# Shaping a minibinder for a cytochrome c domain

The starting design is a 73-residue minibinder against a cytochrome c domain-containing protein from Cytophagales.

Target sequence: MFIFLGAVCYNCSSPHKKLFQQLASQKDKSKYPNEDSELALLMREMDRDMKAIKKAIVNQQKIPKVLKKFKAIHAATPTETDMKTPQFTTLAELLLTNTKKLYKTSQPQRAYNRMVRNCLACHQSYCPGPVVRIKKLMMSESSQ

Starting binder sequence: DIFREFTRPAVREFYRSFQSIPRLIRAAGERPFDYDEAIIILRALQKSFPDVEFTEEDLEELLQLALERLFGQ

The predicted pose of the binder on its target:
Amino acid sequence: MFIFLGAVCYNCSSPHKKLFQQLASQKDKSKYPNEDSELALLMREMDRDMKAIKKAIVNQQKIPKVLKKFKAIHAATPTETDMKTPQFTTLAELLLTNTKKLYKTSQPQRAYNRMVRNCLACHQSYCPGPVVRIKKLMMSESSQ
Amino acid sequence: DIFREFTRPAVREFYRSFQSIPRLIRAAGERPFDYDEAIIILRALQKSFPDVEFTEEDLEELLQLALERLFGQ
Repeated sequence: MFIFLGAVCYNCSSPHKKLFQQLASQKDKSKYPNEDSELALLMREMDRDMKAIKKAIVNQQKIPKVLKKFKAIHAATPTETDMKTPQFTTLAELLLTNTKKLYKTSQPQRAYNRMVRNCLACHQSYCPGPVVRIKKLMMSESSQ
Repeated sequence: DIFREFTRPAVREFYRSFQSIPRLIRAAGERPFDYDEAIIILRALQKSFPDVEFTEEDLEELLQLALERLFGQ
């Protein structure tokens, strides 16, 4: 008699609702005046997350857990519906996979830089405005 | 069999998408592509094209083509 257990699954369809509501209350007008798409707000939050990760790696501190937040890329409403192409989805999955590797690697600087390059691959095609800012996220790779 | 796959419109769109992603990654950084990324790209694209059914042989053939195009550039 487990017919009524389905009610627990309804909340799984909206795991990011609070995140998008919180992001909507915070706007950076200097870069995107009055832009309120869920995807645009998420991208600004992810930029903050990448800076926090970089700082943690440089200072040899615990790297903040961002994977759950980054998964929201698939749920975030874009400004235009045609932005969610197979290329967009595939590049997002690549970023998520490299984010998982970040927490398992002995070379976090290299894994972090791979994540930055994933961001560049998407932005150079779809939203080139932030490309210069994203390039500044790169760490020097000290292989010596 | 790549030639037979190109007679289906969904397969052509899959292949076009598969070609474009490595070019975007390469533009973002020199030689960033590796074998693990090719597998991730193929699996993610397969989810985006649910009407396209590939055997493991077809996927290996597509992976070999990707290695030739991506590493040769």

The binder rests its second and third helices on a helical face of the target. From helix 2, Ser17 and Ser20 hydrogen-bond to target Gln87, while Ile21, Ile25 and Ala28 pack along a strip running from Gln87 to Ala121. Helix 3 covers target Pro86, Thr90, Glu93, Leu94 and Thr97, and the connecting loop's Asp34 forms a salt bridge with target Arg114.

All structures and binding outcomes here are computed predictions, not measurements. Each variant is built on the running best and compared with it, and replacements are always in the binder.

## 1. S20N

Binder Ser20, in helix 2, hydrogen-bonds to target Gln87. Does S20N help or hurt predicted binding?

Result: It hurts, and the variant cannot be placed reliably on the target. Asparagine can also hydrogen-bond, but its larger amide may not fit serine's geometry.

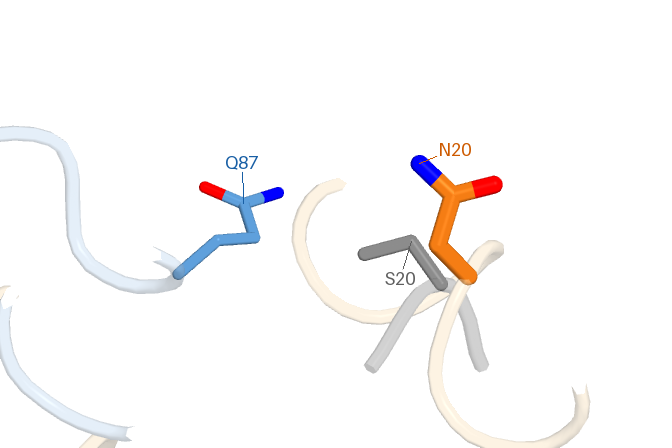
S20N on the earlier pose beside target Gln87, with the old side chain gray, the new one orange and target residues blue. Each close-up shows one of several predicted models, with close polar atoms joined by dashes; only those that persist from model to model count as bonds in the text.

## 2. L24A and L45A

Binder Leu24 grazes target Leu91, Ala121, Gln124 and Ser125, and Leu45 in helix 3 packs on target Pro86. Say whether L24A with L45A hurts or helps modelled binding.

Result: The pair hurts, leaving the binding position uncertain. Trimming both leucines removes hydrophobic surface, though either could be responsible.

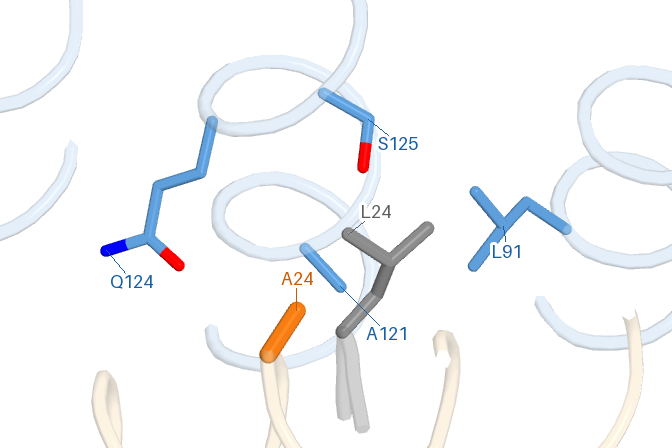
L24A with target Leu91, Ala121, Gln124 and Ser125.

## 3. I25L

Binder Ile25, in helix 2, lies against target Leu91. Would I25L be expected to disrupt binding?

Result: No, it enhances predicted binding and is carried forward. Leu25 reaches target Leu94 and Ala121 as well as Leu91, and binder Leu24 settles against target Gln87. Leucine branches farther from the backbone, which probably suits this hydrophobic patch.

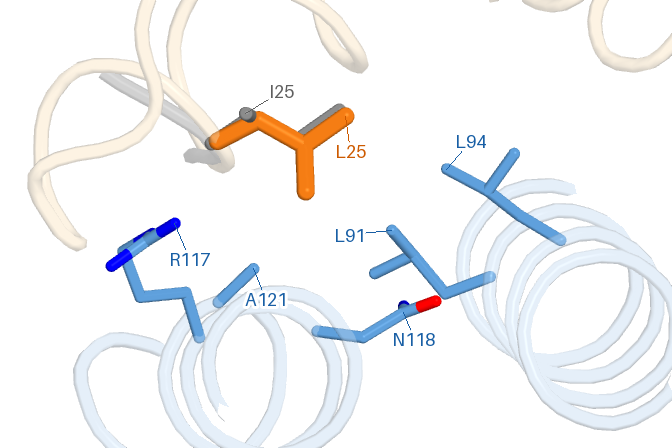
I25L with target Leu91, Leu94 and Ala121.

## 4. S20G

Binder Ser20 still hydrogen-bonds to target Gln87. Which better describes the S20G variant in the prediction: a stronger binder than the running best, or a weaker one?

Result: A much weaker one, with no dependable pose. Glycine lacks the hydroxyl and may also loosen the helix.

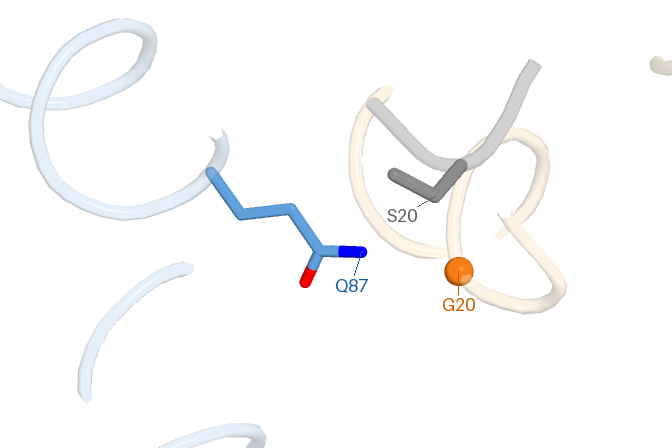
S20G with target Gln87.

## 5. E30D and I40N

Binder Glu30, in the loop, forms salt bridges with target Arg114 and Arg117. Ile40, in helix 3, packs on target Leu94 and Thr97. Does E30D with I40N help or hurt computed binding?

Result: It hurts badly, and no clear arrangement emerges. Aspartate shortens the charge's reach and asparagine puts a polar group against a leucine; either could be costly.

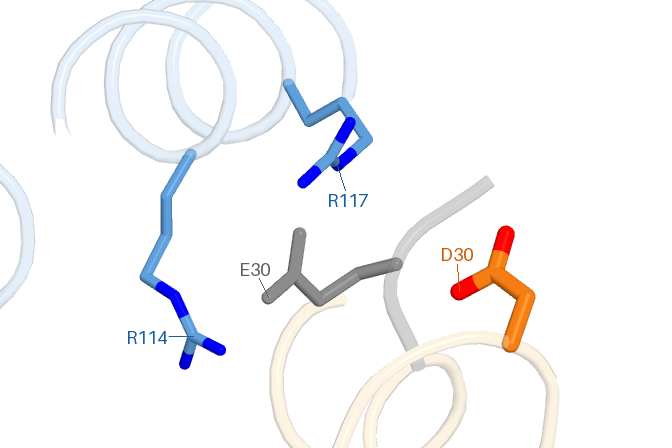
E30D on the earlier pose, with target Arg114 and Arg117.

## 6. L24A and A44L

Binder Leu24 now packs on target Gln87 and Ala121, and Ala44 in helix 3 on target Thr90 and Glu93. Say whether L24A with A44L hurts or helps predicted binding.

Result: The pair hurts. Ala24 keeps only Ala121, and Leu44 only Glu93. Binder Glu30 and Ile40 also lose packing on target Arg114 and Thr97, respectively, suggesting a poorer fit overall.

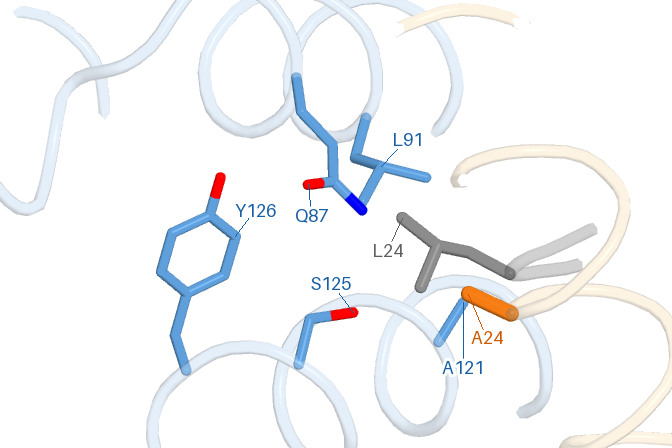
L24A with target Gln87, Leu91 and Ala121.

## 7. E30I and A44M

Binder Glu30 pairs with target Arg114 and Arg117, and Ala44 meets target Thr90 and Glu93. Would E30I with A44M be expected to disrupt binding?

Result: No, predicted binding improves, and both replacements are kept. Ile30 trades the salt bridges for packing on both arginines and target Asn118, while Met44 adds target Thr89. Binder Asp34 gains a salt bridge to target Lys101 and Ile40 meets target Glu93, though Leu45 loses its packing on target Pro86. Arginine's hydrocarbon stem can accept a nonpolar neighbor, and flexible methionine may fit where leucine does not, but the credit cannot be divided.

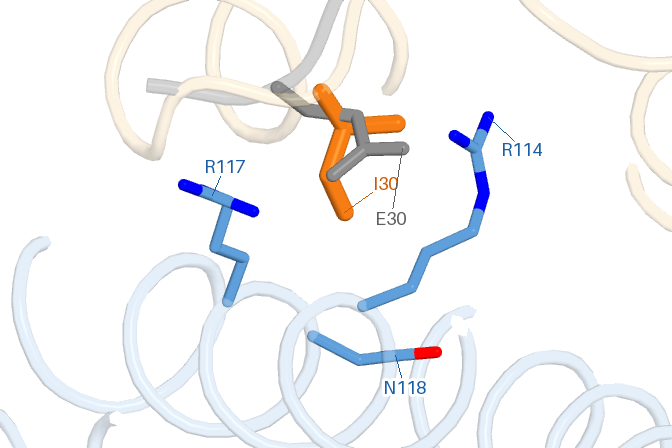
E30I with target Arg114, Arg117 and Asn118.

## 8. S20G

Binder Ser20 retains its hydrogen bond to target Gln87 in the updated design. Is the S20G variant predicted to be a stronger binder than this running best, or a weaker one?

Result: A weaker one. Gly20 only brushes Gln87, and binder Ile30 stops packing on target Arg114. Serine's small hydroxyl side chain seems to help hold this pose.

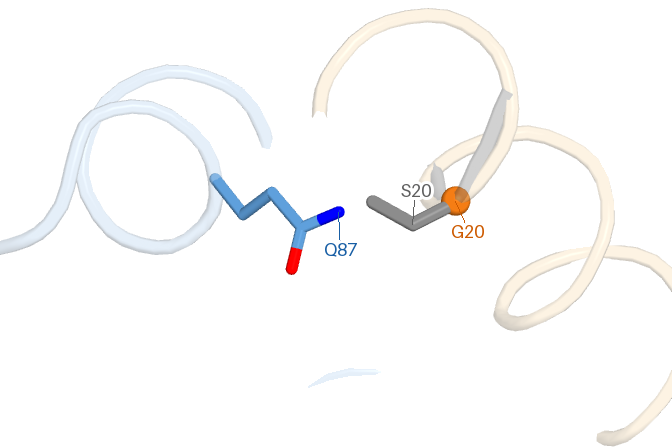
S20G with target Gln87.

## 9. I21V and S48Q

Binder Ile21, in helix 2, packs on target Gln87 and Thr90, and Ser48 in helix 3 on target Pro86. Does I21V with S48Q help or hurt modelled binding?

Result: It hurts severely. Yet Val21 adds target Leu91, Gln48 adds target Thr89 and a hydrogen bond to Thr90, and binder Leu45 regains Pro86. Binder Ile30 does lose target Arg114, but the contacts do not explain so large a drop.

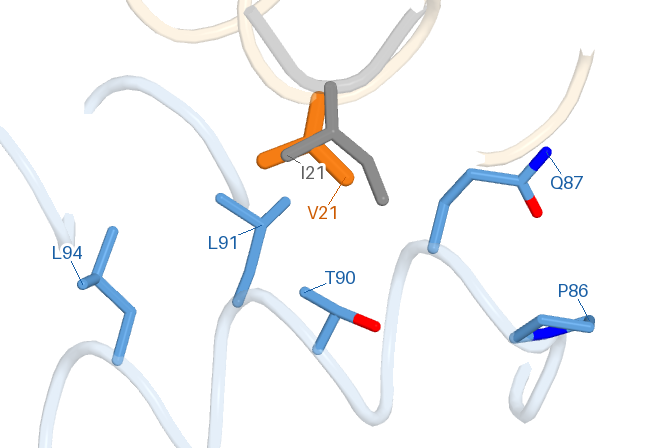
I21V with target Gln87, Thr90 and Leu91.

## 10. I21L and F33N

Binder Ile21 sits against target Gln87 and Thr90, while Phe33 in the loop skims target Arg114. Say whether I21L with F33N hurts or helps computed binding.

Result: The pair hurts greatly, giving no trustworthy pose. The altered shape at 21 may fit poorly, or the loop may need its aromatic ring for support.

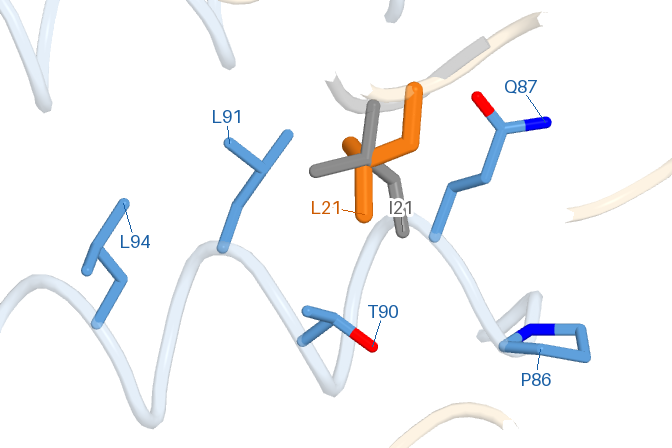
I21L with target Gln87, Thr90 and their neighbors.

## 11. L24A and A27R

In helix 2, binder Leu24 now only grazes target Leu91, Ala121 and Ser125, and Ala27 grazes target Gln124. Would L24A with A27R be expected to disrupt binding?

Result: No, predicted binding looks undisturbed, and the running best stays. Ala24 lightly touches target Gln87, Ala121 and Ser125, and Arg27 brushes Gln124 and Ser125. Both positions seem peripheral in this pose.

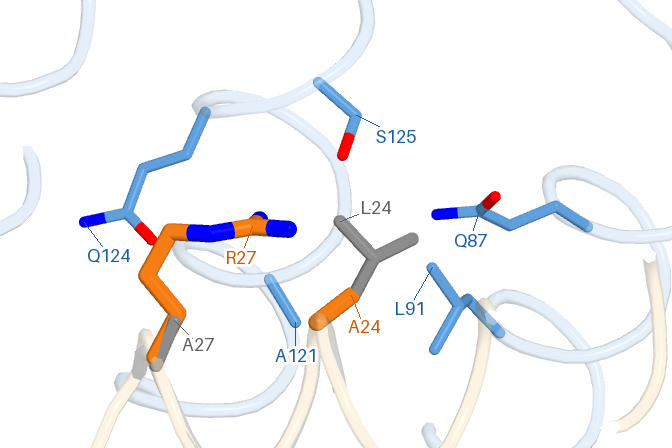
L24A and A27R with target Gln87, Ala121, Gln124 and Ser125.

## 12. L24A

Binder Leu24 has the same light contact with target Leu91, Ala121 and Ser125. Is the variant with L24A alone predicted to be a stronger binder than the running best, or a weaker one?

Result: Neither; it is about equivalent and is not kept. Ala24 still skims Ala121 and Ser125. The leucine apparently adds little here, although it may matter more in the earlier designs.

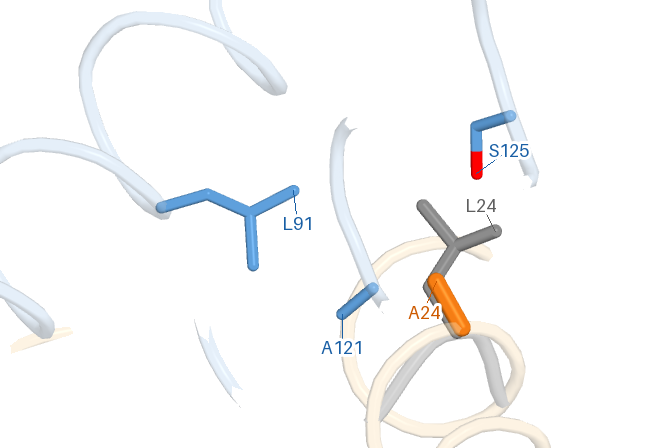
L24A with target Leu91, Ala121 and Ser125.

## 13. A28K and F49Y

Binder Ala28, in helix 2, packs on target Arg117, Leu120 and Ala121. Phe49, just past helix 3, packs on target Pro86. Does A28K with F49Y help or hurt predicted binding?

Result: It hurts badly, and the placement becomes unreliable. Lysine brings bulk and positive charge near Arg117, though tyrosine's added hydroxyl could also interfere.

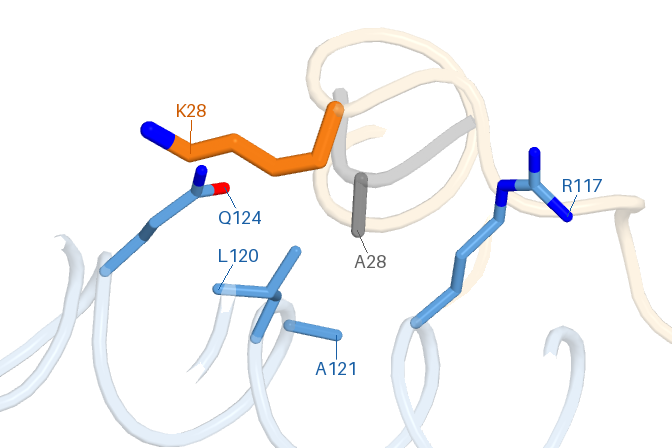
A28K on the earlier pose, with target Arg117, Leu120 and Ala121.

## 14. F33Y and L45A

Binder Phe33 has marginal contact with target Arg114, as does Leu45 with target Pro86 and Thr90. Say whether F33Y with L45A hurts or helps modelled binding.

Result: The pair hurts severely, with no convincing pose. Such light contacts do not explain this; one or both residues may support the binder's own fold.

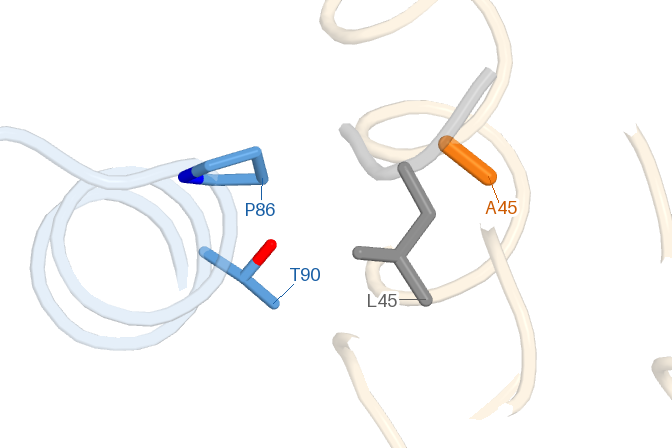
L45A with target Pro86 and Thr90.

## 15. L25I and A28E

Binder Leu25 packs on target Leu91 and Leu94, and Ala28 on target Arg117, Leu120 and Ala121. Would L25I with A28E be expected to disrupt binding?

Result: Yes, predicted binding is badly disrupted, and the binder shifts. Ile25 merely brushes target Ala121 and Gln124, while Glu28 forms a salt bridge with target Lys135. The loop changes partners, and binder Ile21 loses target Thr90. Losing the hydrophobic packing probably outweighs the new charge pair.

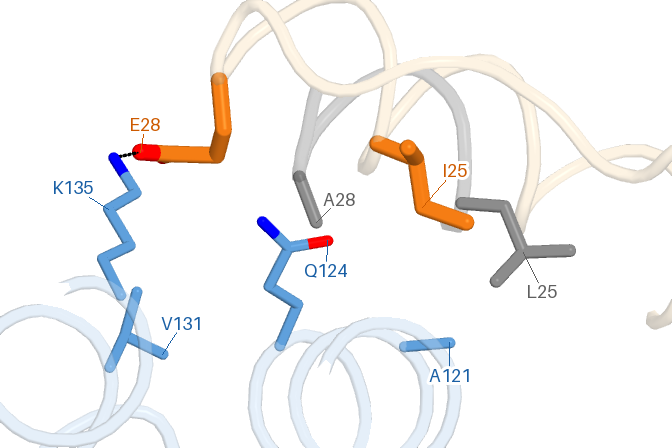
A28E and L25I, with the old binder laid onto the new pose, near target Ala121, Gln124 and Lys135.

## 16. A28S and E37I

Binder Ala28 sits against target Arg117, Leu120 and Ala121. Glu37, in helix 3, packs on target Leu94 and forms a salt bridge with Arg114. Is the variant with A28S and E37I predicted to be a stronger binder than the running best, or a weaker one?

Result: A far weaker one, whose position is unresolved. Serine adds polarity to a largely nonpolar contact, and isoleucine may remove the salt bridge without enough packing in return.

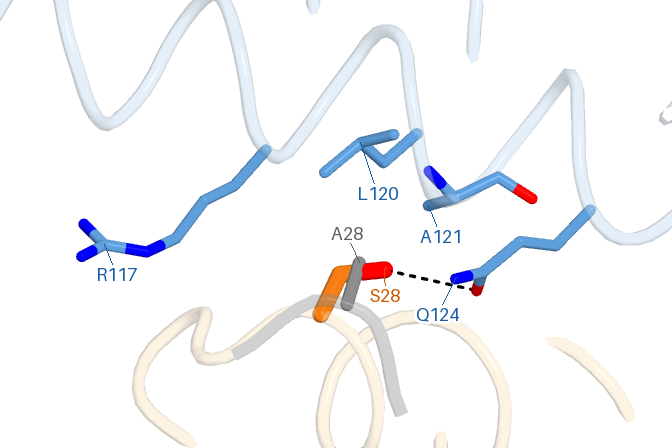
A28S with target Arg117, Leu120 and Ala121.

## 17. A28L and P32S

Binder Ala28 packs on target Arg117, Leu120 and Ala121, and loop residue Pro32 makes a backbone hydrogen bond to target Arg114. Does A28L with P32S help or hurt computed binding?

Result: It hurts greatly. Leu28 packs on Leu120 and Ala121 and makes a backbone hydrogen bond to Arg117, and Ser32 keeps the bond to Arg114. However, binder Ser20 loses its bond to target Gln87, Leu25 loses target Leu91, and Phe49 loses target Pro86. Extra bulk or a looser loop may unseat the helices.

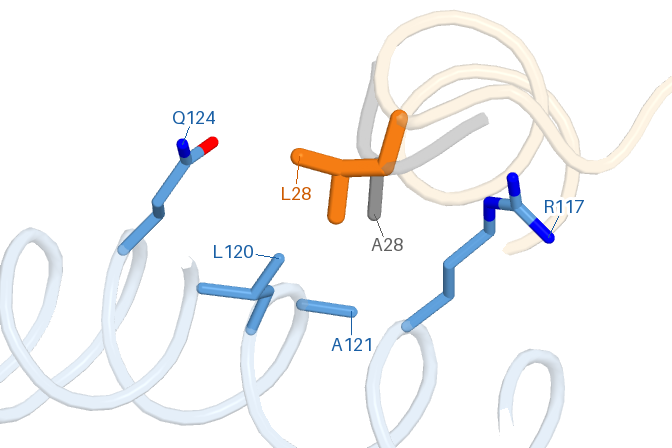
A28L with target Arg117, Leu120 and Ala121.

## 18. A27Q and E37W

Binder Ala27 grazes target Gln124, while Glu37 packs on target Leu94 and pairs with Arg114. Say whether A27Q with E37W hurts or helps predicted binding.

Result: The pair helps greatly and is carried forward. Gln27 still only grazes Gln124, and Trp37 packs on Leu94 without the salt bridge. The pose shifts, bringing binder Glu13 against target Pro86 and Ser17 against Pro86 and Gln87. Binder Ser20 gives up its bond to Gln87, Leu25 its packing on target Leu91, and Ala28 its packing on target Leu120. Tryptophan's broad ring plausibly covers Leu94 well, but neither replacement is tested alone.

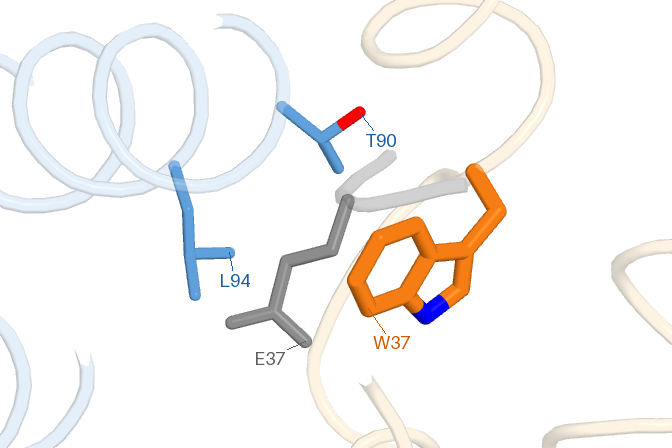
E37W, with the old binder laid onto the new pose, beside target Thr90 and Leu94.

## 19. Q27L and I40L

Binder Gln27 lightly touches target Gln124, and Ile40 skims target Thr90, Glu93, Leu94 and Thr97. Would Q27L with I40L be expected to disrupt binding?

Result: Yes, predicted binding is severely disrupted, and no reliable pose remains. These faint contacts offer little explanation, although isoleucine's shape might matter for packing within the binder.

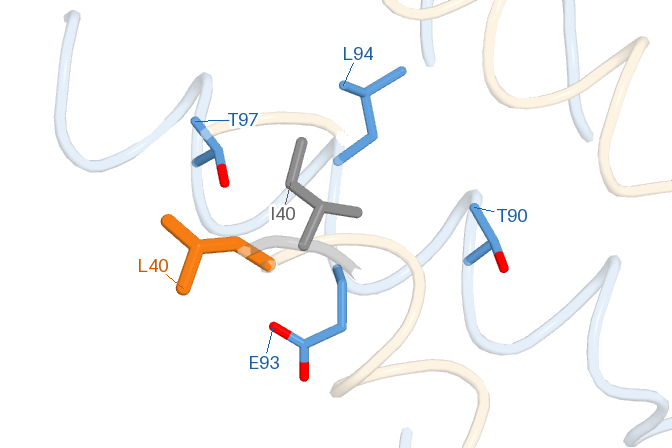
I40L on the earlier pose, with target Thr90, Glu93, Leu94 and Thr97.

## The final design

The best design overall is variant 18, carrying I25L, A27Q, E30I, E37W and A44M. It is predicted to bind far better than the start, with a confidently modelled interface.

Final binder sequence: DIFREFTRPAVREFYRSFQSIPRLLRQAGIRPFDYDWAIIILRMLQKSFPDVEFTEEDLEELLQLALERLFGQ

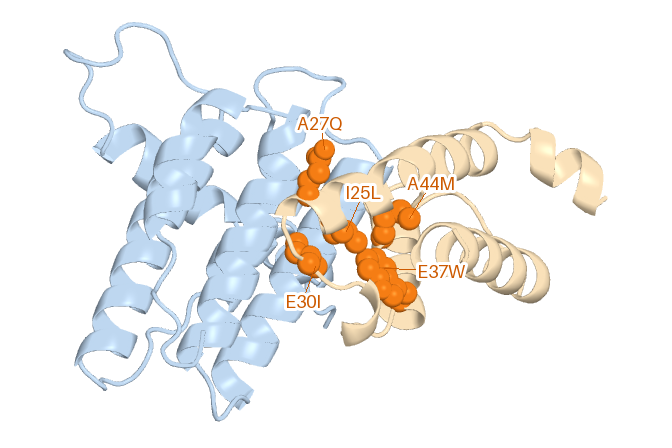
The whole final complex, with the target pale blue, the binder pale orange and side chains that differ from the start as orange spheres.

## What this target wants

The predictions favor nonpolar cover around target Leu94, supplied in the final design by binder Ile30, Tyr35 and Trp37. Ile30 also lies along target Arg117 and Asn118. Both improving steps that replace a glutamate sacrifice salt bridges, so the target's arginines apparently do not need acidic partners at 30 or 37.

Around target Pro86, Gln87, Thr89 and Thr90, the predictions favor hydrophobic packing from binder Ile21, flexible Met44 and aromatic Phe49. Small polar residues complement it: binder Ser17 hydrogen-bonds to the backbone of Gln87, and Ser48 to Thr89. Binder Tyr35 also hydrogen-bonds to target Asn98, and Lys47 forms a salt bridge with target Glu93.

Single replacements favor leucine over isoleucine at binder position 25 and serine over asparagine or glycine at 20, although both findings precede the final shift in pose. Position 24 tolerates alanine in the one design where that is tested alone.

The predictions argue against anything larger or more polar than alanine at 28, which faces target Arg117 and Ala121. They also discourage disturbing binder Ile21, Phe33, Ile40 and Leu45, even where contact with the target is light. These warnings all come from paired replacements, so blame for any single position remains an inference.